# Designing a minibinder for ribosomal protein uL23

The target is large ribosomal subunit protein uL23 from Planctomycetota.

Target sequence: MEPTTVIKMPIITEKVTAASEFNQYAFHVDHRATRTDVKKAIEAIYGVTVVAVRTQVRQERDRTYKYGKTLGKTWKRAMVRVAEGQKIELF

Starting binder: PSRADRLRMRVYEAFAAEADEIEDADELEAFEDEQVKLYGIIEAAENGELDFDEVERGIMEDFERFAARQRAIRAAKRQ

Predicted complex (target, then binder):
């Protein structure tokens, strides 16, 4: 699966207080993406070494905006940990 | 970068600026869900399903309204 199809967009992550939680990044990923797909895609796009990936399916809520409405959908969140001393530059 | 890419970058930067004040897990989840919804709205505008000019004009106002509500909730919890 193409890396740019796997990784949809970065999302914000919680502020970490423990060193073991450093170097983690969160992404909105394709619902079909496996942990291996995410690992390969992040390594290809950002040039980092991924040491762990966790995925979670989330449910978003319905929302109405003046320019249209959105229905709640499931989406897949991936938490990615990179090797110590590396950083992902998102933009 | 495309017009849509620049708008996504604006949205991400706005959310990232709020991230420093978020310590509560429920609050973080609310911000993450909103972020994904706004990305979906940009995608719909990019695909012609929504009027891009209207989305571009309104999406930061929607973000600021959401953020202000979350800041108020956060302040109440710290009292």
């Amino acid at each position: 699966m193409e890396p740019t199809t796997v990784i949809k967009m970065p999302i914000i992550t919680e502020k970490v207080t423990a060193a073991s939680e450093f170097n983690q990044y969160a992404f909105h990923v394709d619902h079909r993406a496996t942990r291996t797909d995410v690992k390969k895609a992040i390594e290809a796009i950002y040039g980092v070494t991924v040491v762990a990936v966790r995925t979670q399916v989330r449910q978003e809520r319905d929302r109405t905006y003046k320019y249209g409405k959105t229905l709640g959908k499931t989406w897949k969140r991936a938490m990615v940990r990179v090797a110590e001393g590396q950083k992902i530059e998102l933009f | 970068p495309s017009r849509a890419d620049r708008l996504r970058m604006r949205v991400y930067e706005a959310f990232a600026a709020e991230a420093d004040e978020i310590e509560d897990a429920d609050e973080l989840e609310a911000f993450e869900d909103e972020q994904v919804k706004l990305y979906g709205i940009i995608e719909a505008a990019e695909n012609g399903e929504l009027d891009f000019d209207e989305v571009e004009r309104g999406i930061m106002e929607d973000f600021e309204r959401f953020a202000a509500r979350q800041r108020a909730i956060r302040a109440a919890k710290r009292q």

All structures and effects on binding here are computed predictions, not measurements.

## 1. E32M

What happens when E32, on the binder's second helix, becomes methionine? The calculation favors it, and this mutant becomes the current lead. Glutamate formed salt bridges with target R58 and R77 and touched I11 and W75. Methionine packs against I11 and R77, while binder E29 picks up a salt bridge to R77. A flexible, nonpolar chain probably suits I11 and the arginine's hydrocarbon stem.

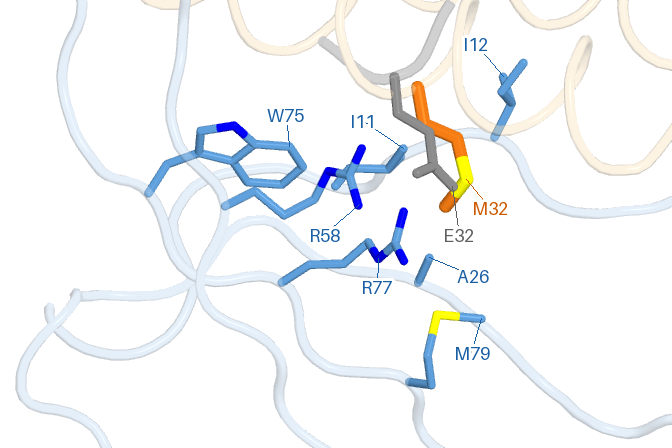
E32M near target I11, R58, W75 and R77, with the old side chain gray, the new one orange and target residues blue. In every panel, a dashed line is a polar contact in that particular model; the text counts only contacts that most of the models share.

## 2. D33E + D62M

What if binder D33 lengthens and D62, on helix 3, loses its charge? The pair is strongly disfavored, and no reliable complex is predicted. D33 paired with target R58, while D62 lay against Y65 and Y67, hydrogen-bonding to the latter. Methionine cannot readily replace that bond, but either substitution could be responsible.

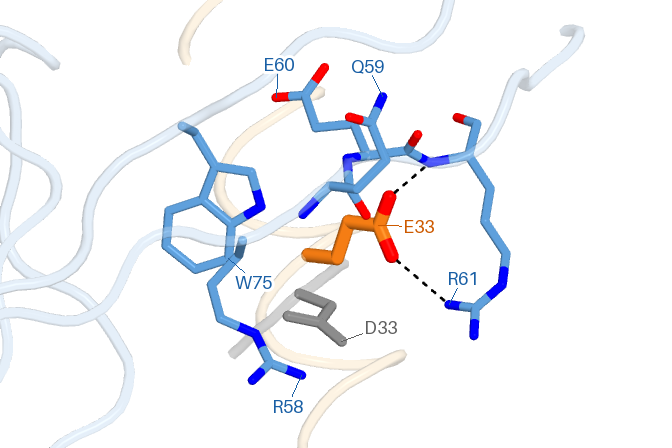
D33E beside target R58, E60 and W75.

## 3. D20P

Can binder helix 1 take a proline at position 20? This mutant is predicted to bind far more weakly, with no dependable placement on the target. D20 only grazed target K15, so the likelier cause is proline disturbing the helix, since it lacks a backbone amide hydrogen.

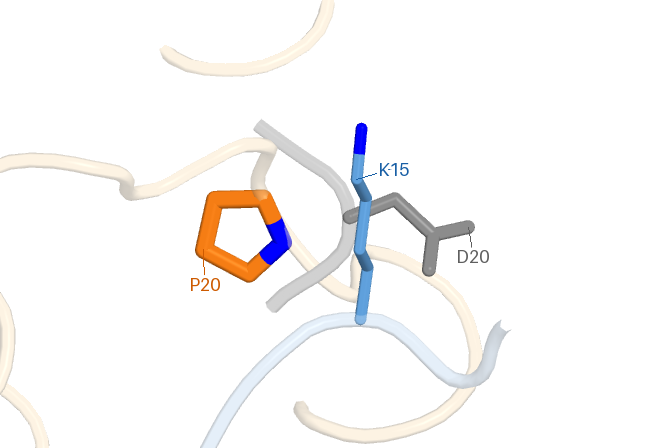
D20P beside target K15.

## 4. K37R

Are lysine and arginine interchangeable at position 37 of binder helix 2? Here the calculation disfavors arginine. It keeps lysine's hydrogen bond to the target R61 backbone and its packing against R63 and Y65, but loses the E60 salt bridge and T70 hydrogen bond. Its charge also lies near positive R63, plausibly a cost without E60 to compensate.

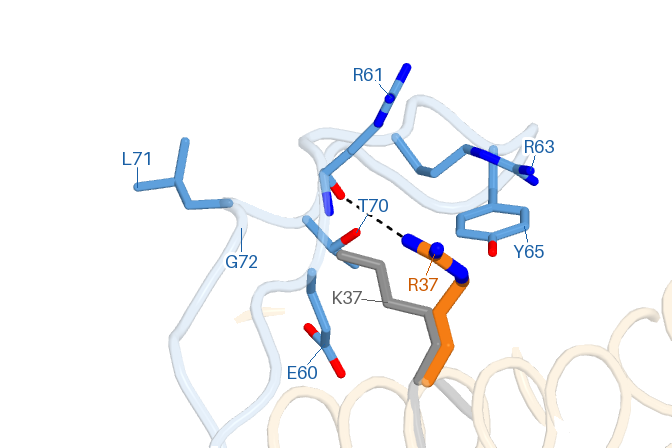
K37R among target E60, R61, R63, Y65 and T70.

## 5. E54W

How does tryptophan fare at position 54 of binder helix 3? Predicted binding is much weaker, and the binder's position becomes uncertain. E54 only brushed target Y67, so the contacts do not explain a loss this large.

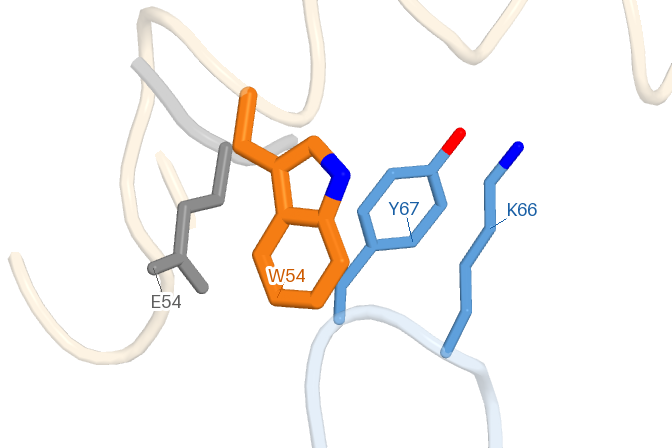
E54W near target K66 and Y67.

## 6. Y39L + D62E

What follows from trimming binder Y39 and lengthening D62? The calculation heavily disfavors the combination and finds no convincing arrangement. Y39, on helix 2, packed against target M9 and hydrogen-bonded to the P10 backbone, which leucine's side chain cannot do. Glutamate might also misplace the bond from position 62 to target Y67; the effects cannot be separated.

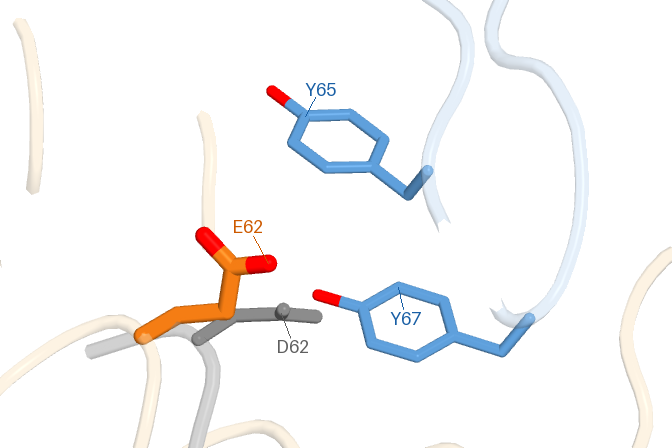
D62E beside target Y65 and Y67.

## 7. A75E

Does a negative charge near the end of binder helix 3 matter? Predicted binding is essentially unchanged, and the current lead stays. Neither alanine nor glutamate makes lasting contact with the target, which probably explains the tolerance.

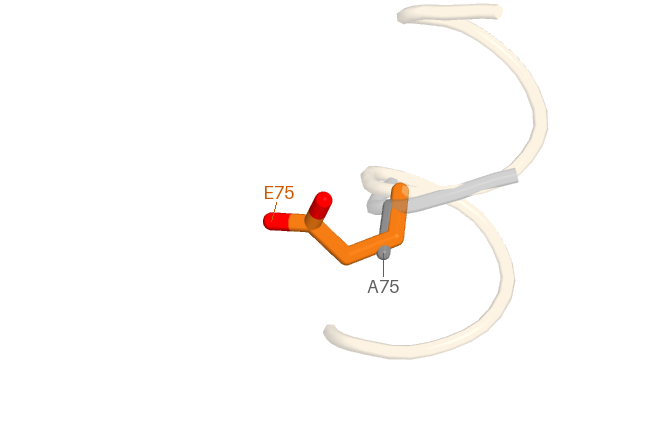
A75E, with no target residue close enough to draw.

## 8. A19V + D20E

What about enlarging two neighbors on binder helix 1? The mutant is strongly disfavored, with no trustworthy bound structure. A19 rested against target I12, and D20 lay at the fringe of K15. Branched valine may crowd I12 or strain the helix, though it is never tested alone.

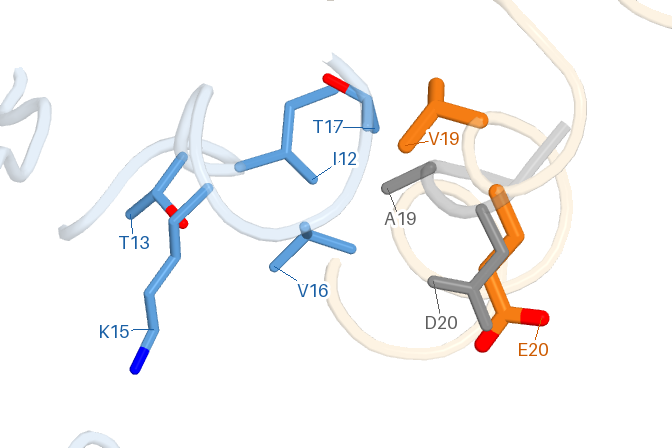
A19V + D20E near target I12, T13 and K15.

## 9. F31Y + Y39M

Suppose binder F31, on helix 2, gains a hydroxyl while Y39 becomes methionine? Binding is predicted to be far weaker, and the complex is poorly defined. F31 had only slight contact with target I12, whereas Y39 engaged M9 and the P10 backbone. Both mutants lacking Y39 fare badly, suggesting that it matters, but each carries a second substitution.

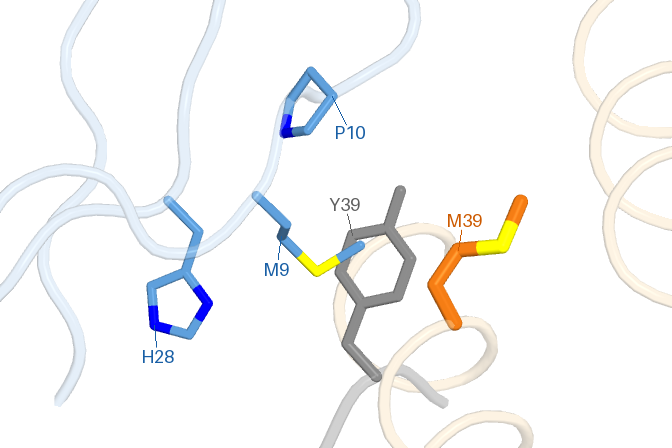
Y39M near target M9, P10 and H28.

## 10. M32V

Will a smaller hydrophobic residue serve at binder position 32? Valine is sharply disfavored, leaving no credible binding mode. Methionine reached target I11 and R77, as glutamate did. Both are longer and better helix formers than valine, so reach and shape seem to matter beyond hydrophobicity.

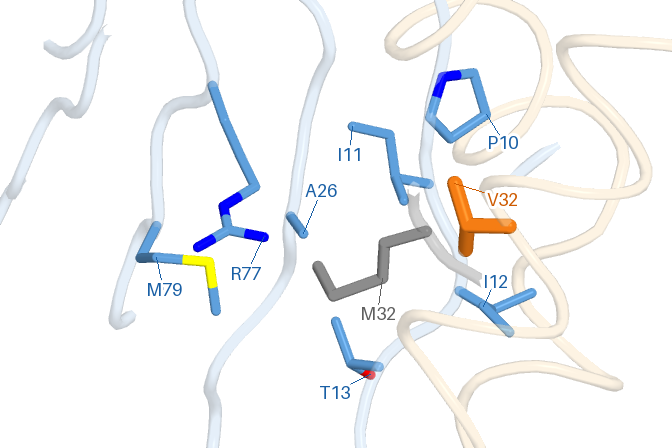
M32V laid onto the earlier design's pose, near target I11, R77 and M79.

## 11. R8F + K37W

What do aromatic rings do at binder positions 8 and 37? The calculation shows no clear preference, so neither is kept. On helix 1, phenylalanine touches target M9 as arginine did. Tryptophan gives up lysine's polar bonds to target E60, R61 and T70 and packs against R63, Y65 and L71. Binder D62 also gains a salt bridge to target K66, so gains and losses may cancel.

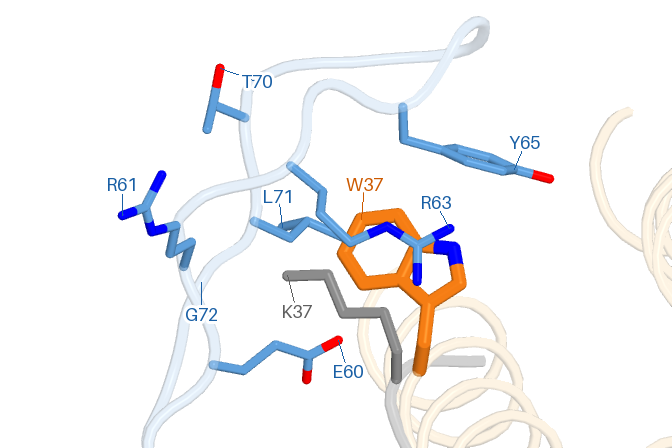
K37W among target E60, R63, Y65 and L71.

## 12. V36T + G40M

What comes of changing two positions a turn apart on binder helix 2? This mutant is predicted to bind much more tightly and becomes the current lead. Threonine keeps valine's contacts with target H28 and W75 but releases I11. Glycine made no lasting contact, whereas methionine reaches target K73 and W75.

Filling that space and stiffening the helix are plausible benefits, although neither substitution is isolated. Elsewhere, binder M32 gains target M79 and D33 pairs with R77, while binder K37 loses its E60 salt bridge.

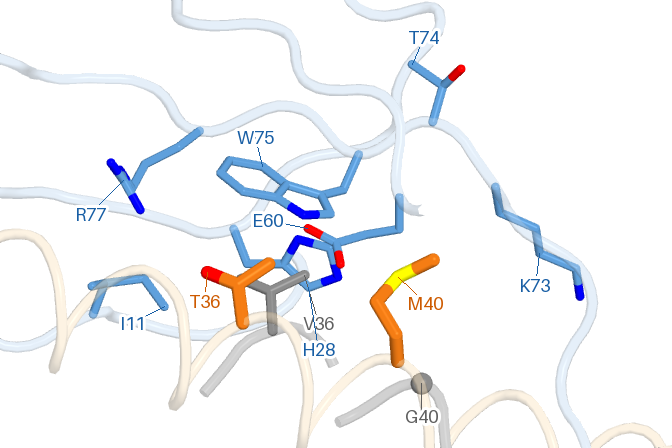
V36T + G40M near target I11, H28, K73 and W75.

## 13. K37R

How does arginine at binder position 37 fare in this new setting? Now the calculation favors it, and it joins the current lead. Lysine here only touched target E60; arginine forms a salt bridge with it and packs against R63, despite their like charges. The reversal from mutant 4 suggests that the surroundings decide which side chain can pair with E60.

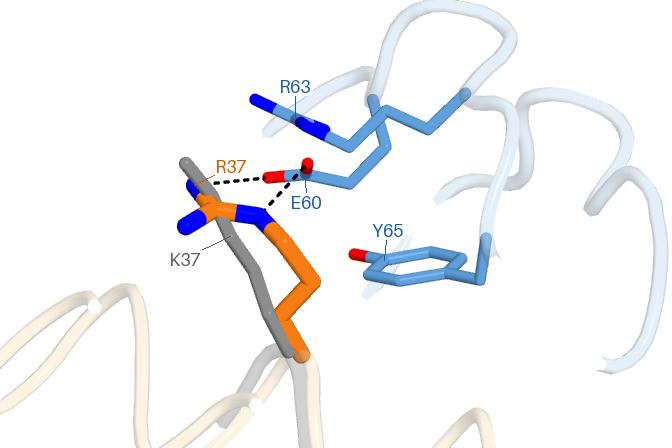
K37R near target E60, R63 and Y65.

## 14. R8H + I41M

What if binder R8 becomes histidine and I41, on helix 2, methionine? Weaker binding is predicted. Position 8 still touches target M9, and position 41 still meets Y65 and Y67, so the direct contacts explain little. Binder R37 loses its salt bridge to target E60, which may outweigh new hydrogen bonds elsewhere.

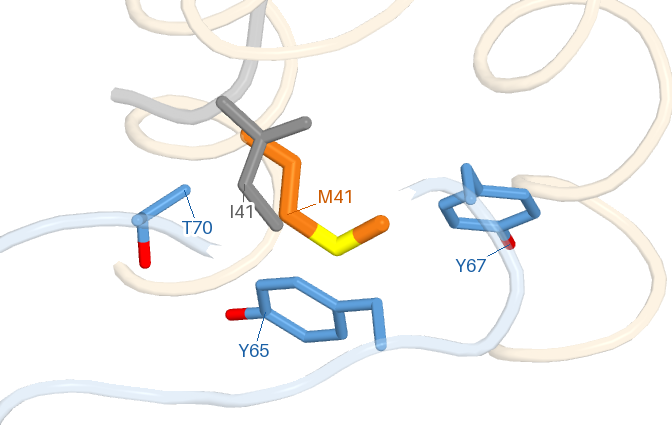
I41M beside target Y65, Y67 and T70.

## 15. L50G

Does the loop between binder helices 2 and 3 need its leucine? Glycine is strongly disfavored. L50 packed against target Y67, G68 and T70, and glycine holds none of them. Binder I41 and E54 also lose contact with Y67, and D62 loses its hydrogen bond there, suggesting that leucine steadies the whole patch.

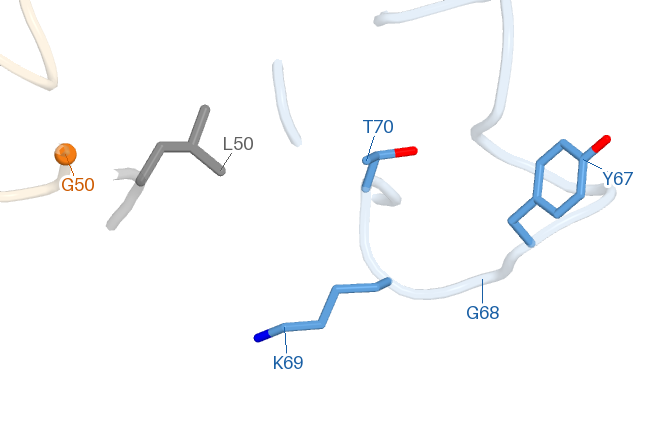
L50G near target Y67, G68 and T70.

## 16. R37K + L50E

What if lysine returns to binder position 37 and the loop leucine becomes glutamate? The pair is predicted to bind more weakly. Lysine keeps the salt bridge to target E60 and touches L71 instead of R63. Glutamate contacts target Y67 and hydrogen-bonds to T70 but lets go of G68. Poorer nonpolar packing may contribute, though lysine alone was already less favored.

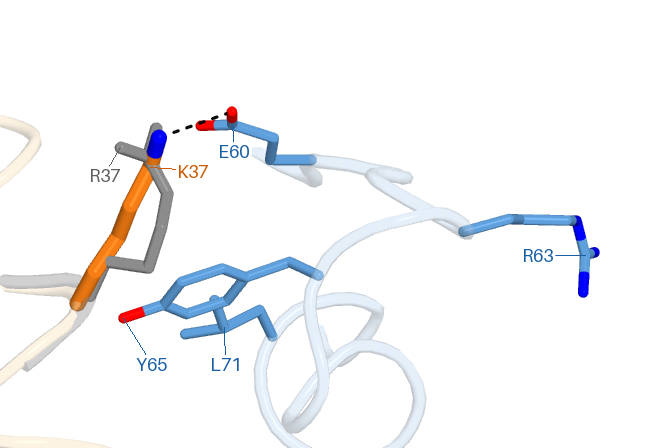
R37K near target E60, R63 and L71.

## What the predictions favor

The best design is mutant 13, carrying E32M + V36T + K37R + G40M. It is predicted to bind much more tightly than the start, with a confidently modelled interface.

Final binder: PSRADRLRMRVYEAFAAEADEIEDADELEAFMDEQTRLYMIIEAAENGELDFDEVERGIMEDFERFAARQRAIRAAKRQ

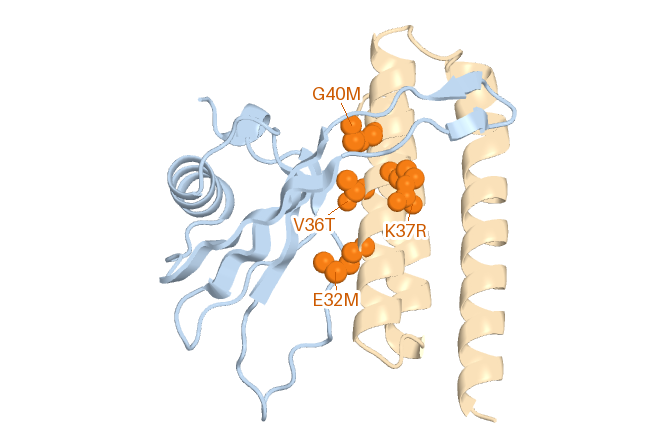
The final complex, with the target pale blue, the binder pale orange and side chains that differ from the start as orange spheres.

Binder helix 2 carries much of the interface. The predictions favor long, nonpolar M32 against target I11, R77 and M79, and compact T36 together with M40 around target W75. In that setting they prefer R37 paired with target E60. Acidic binder E29 and D33 complement target R58 and R77, while Y39 and Q35 hydrogen-bond to the target backbone at P10 and I12.

On one flank, binder M9 and Y12 cover target F91. On the other, target Y67 is held by hydrophobic binder I41, L50 and V55 and a hydrogen bond from D62.

The calculations argue against valine at binder position 32, proline at 20, tryptophan at 54 and glycine at 50. They also favor keeping A19, Y39 and D62, although that evidence comes only from paired substitutions.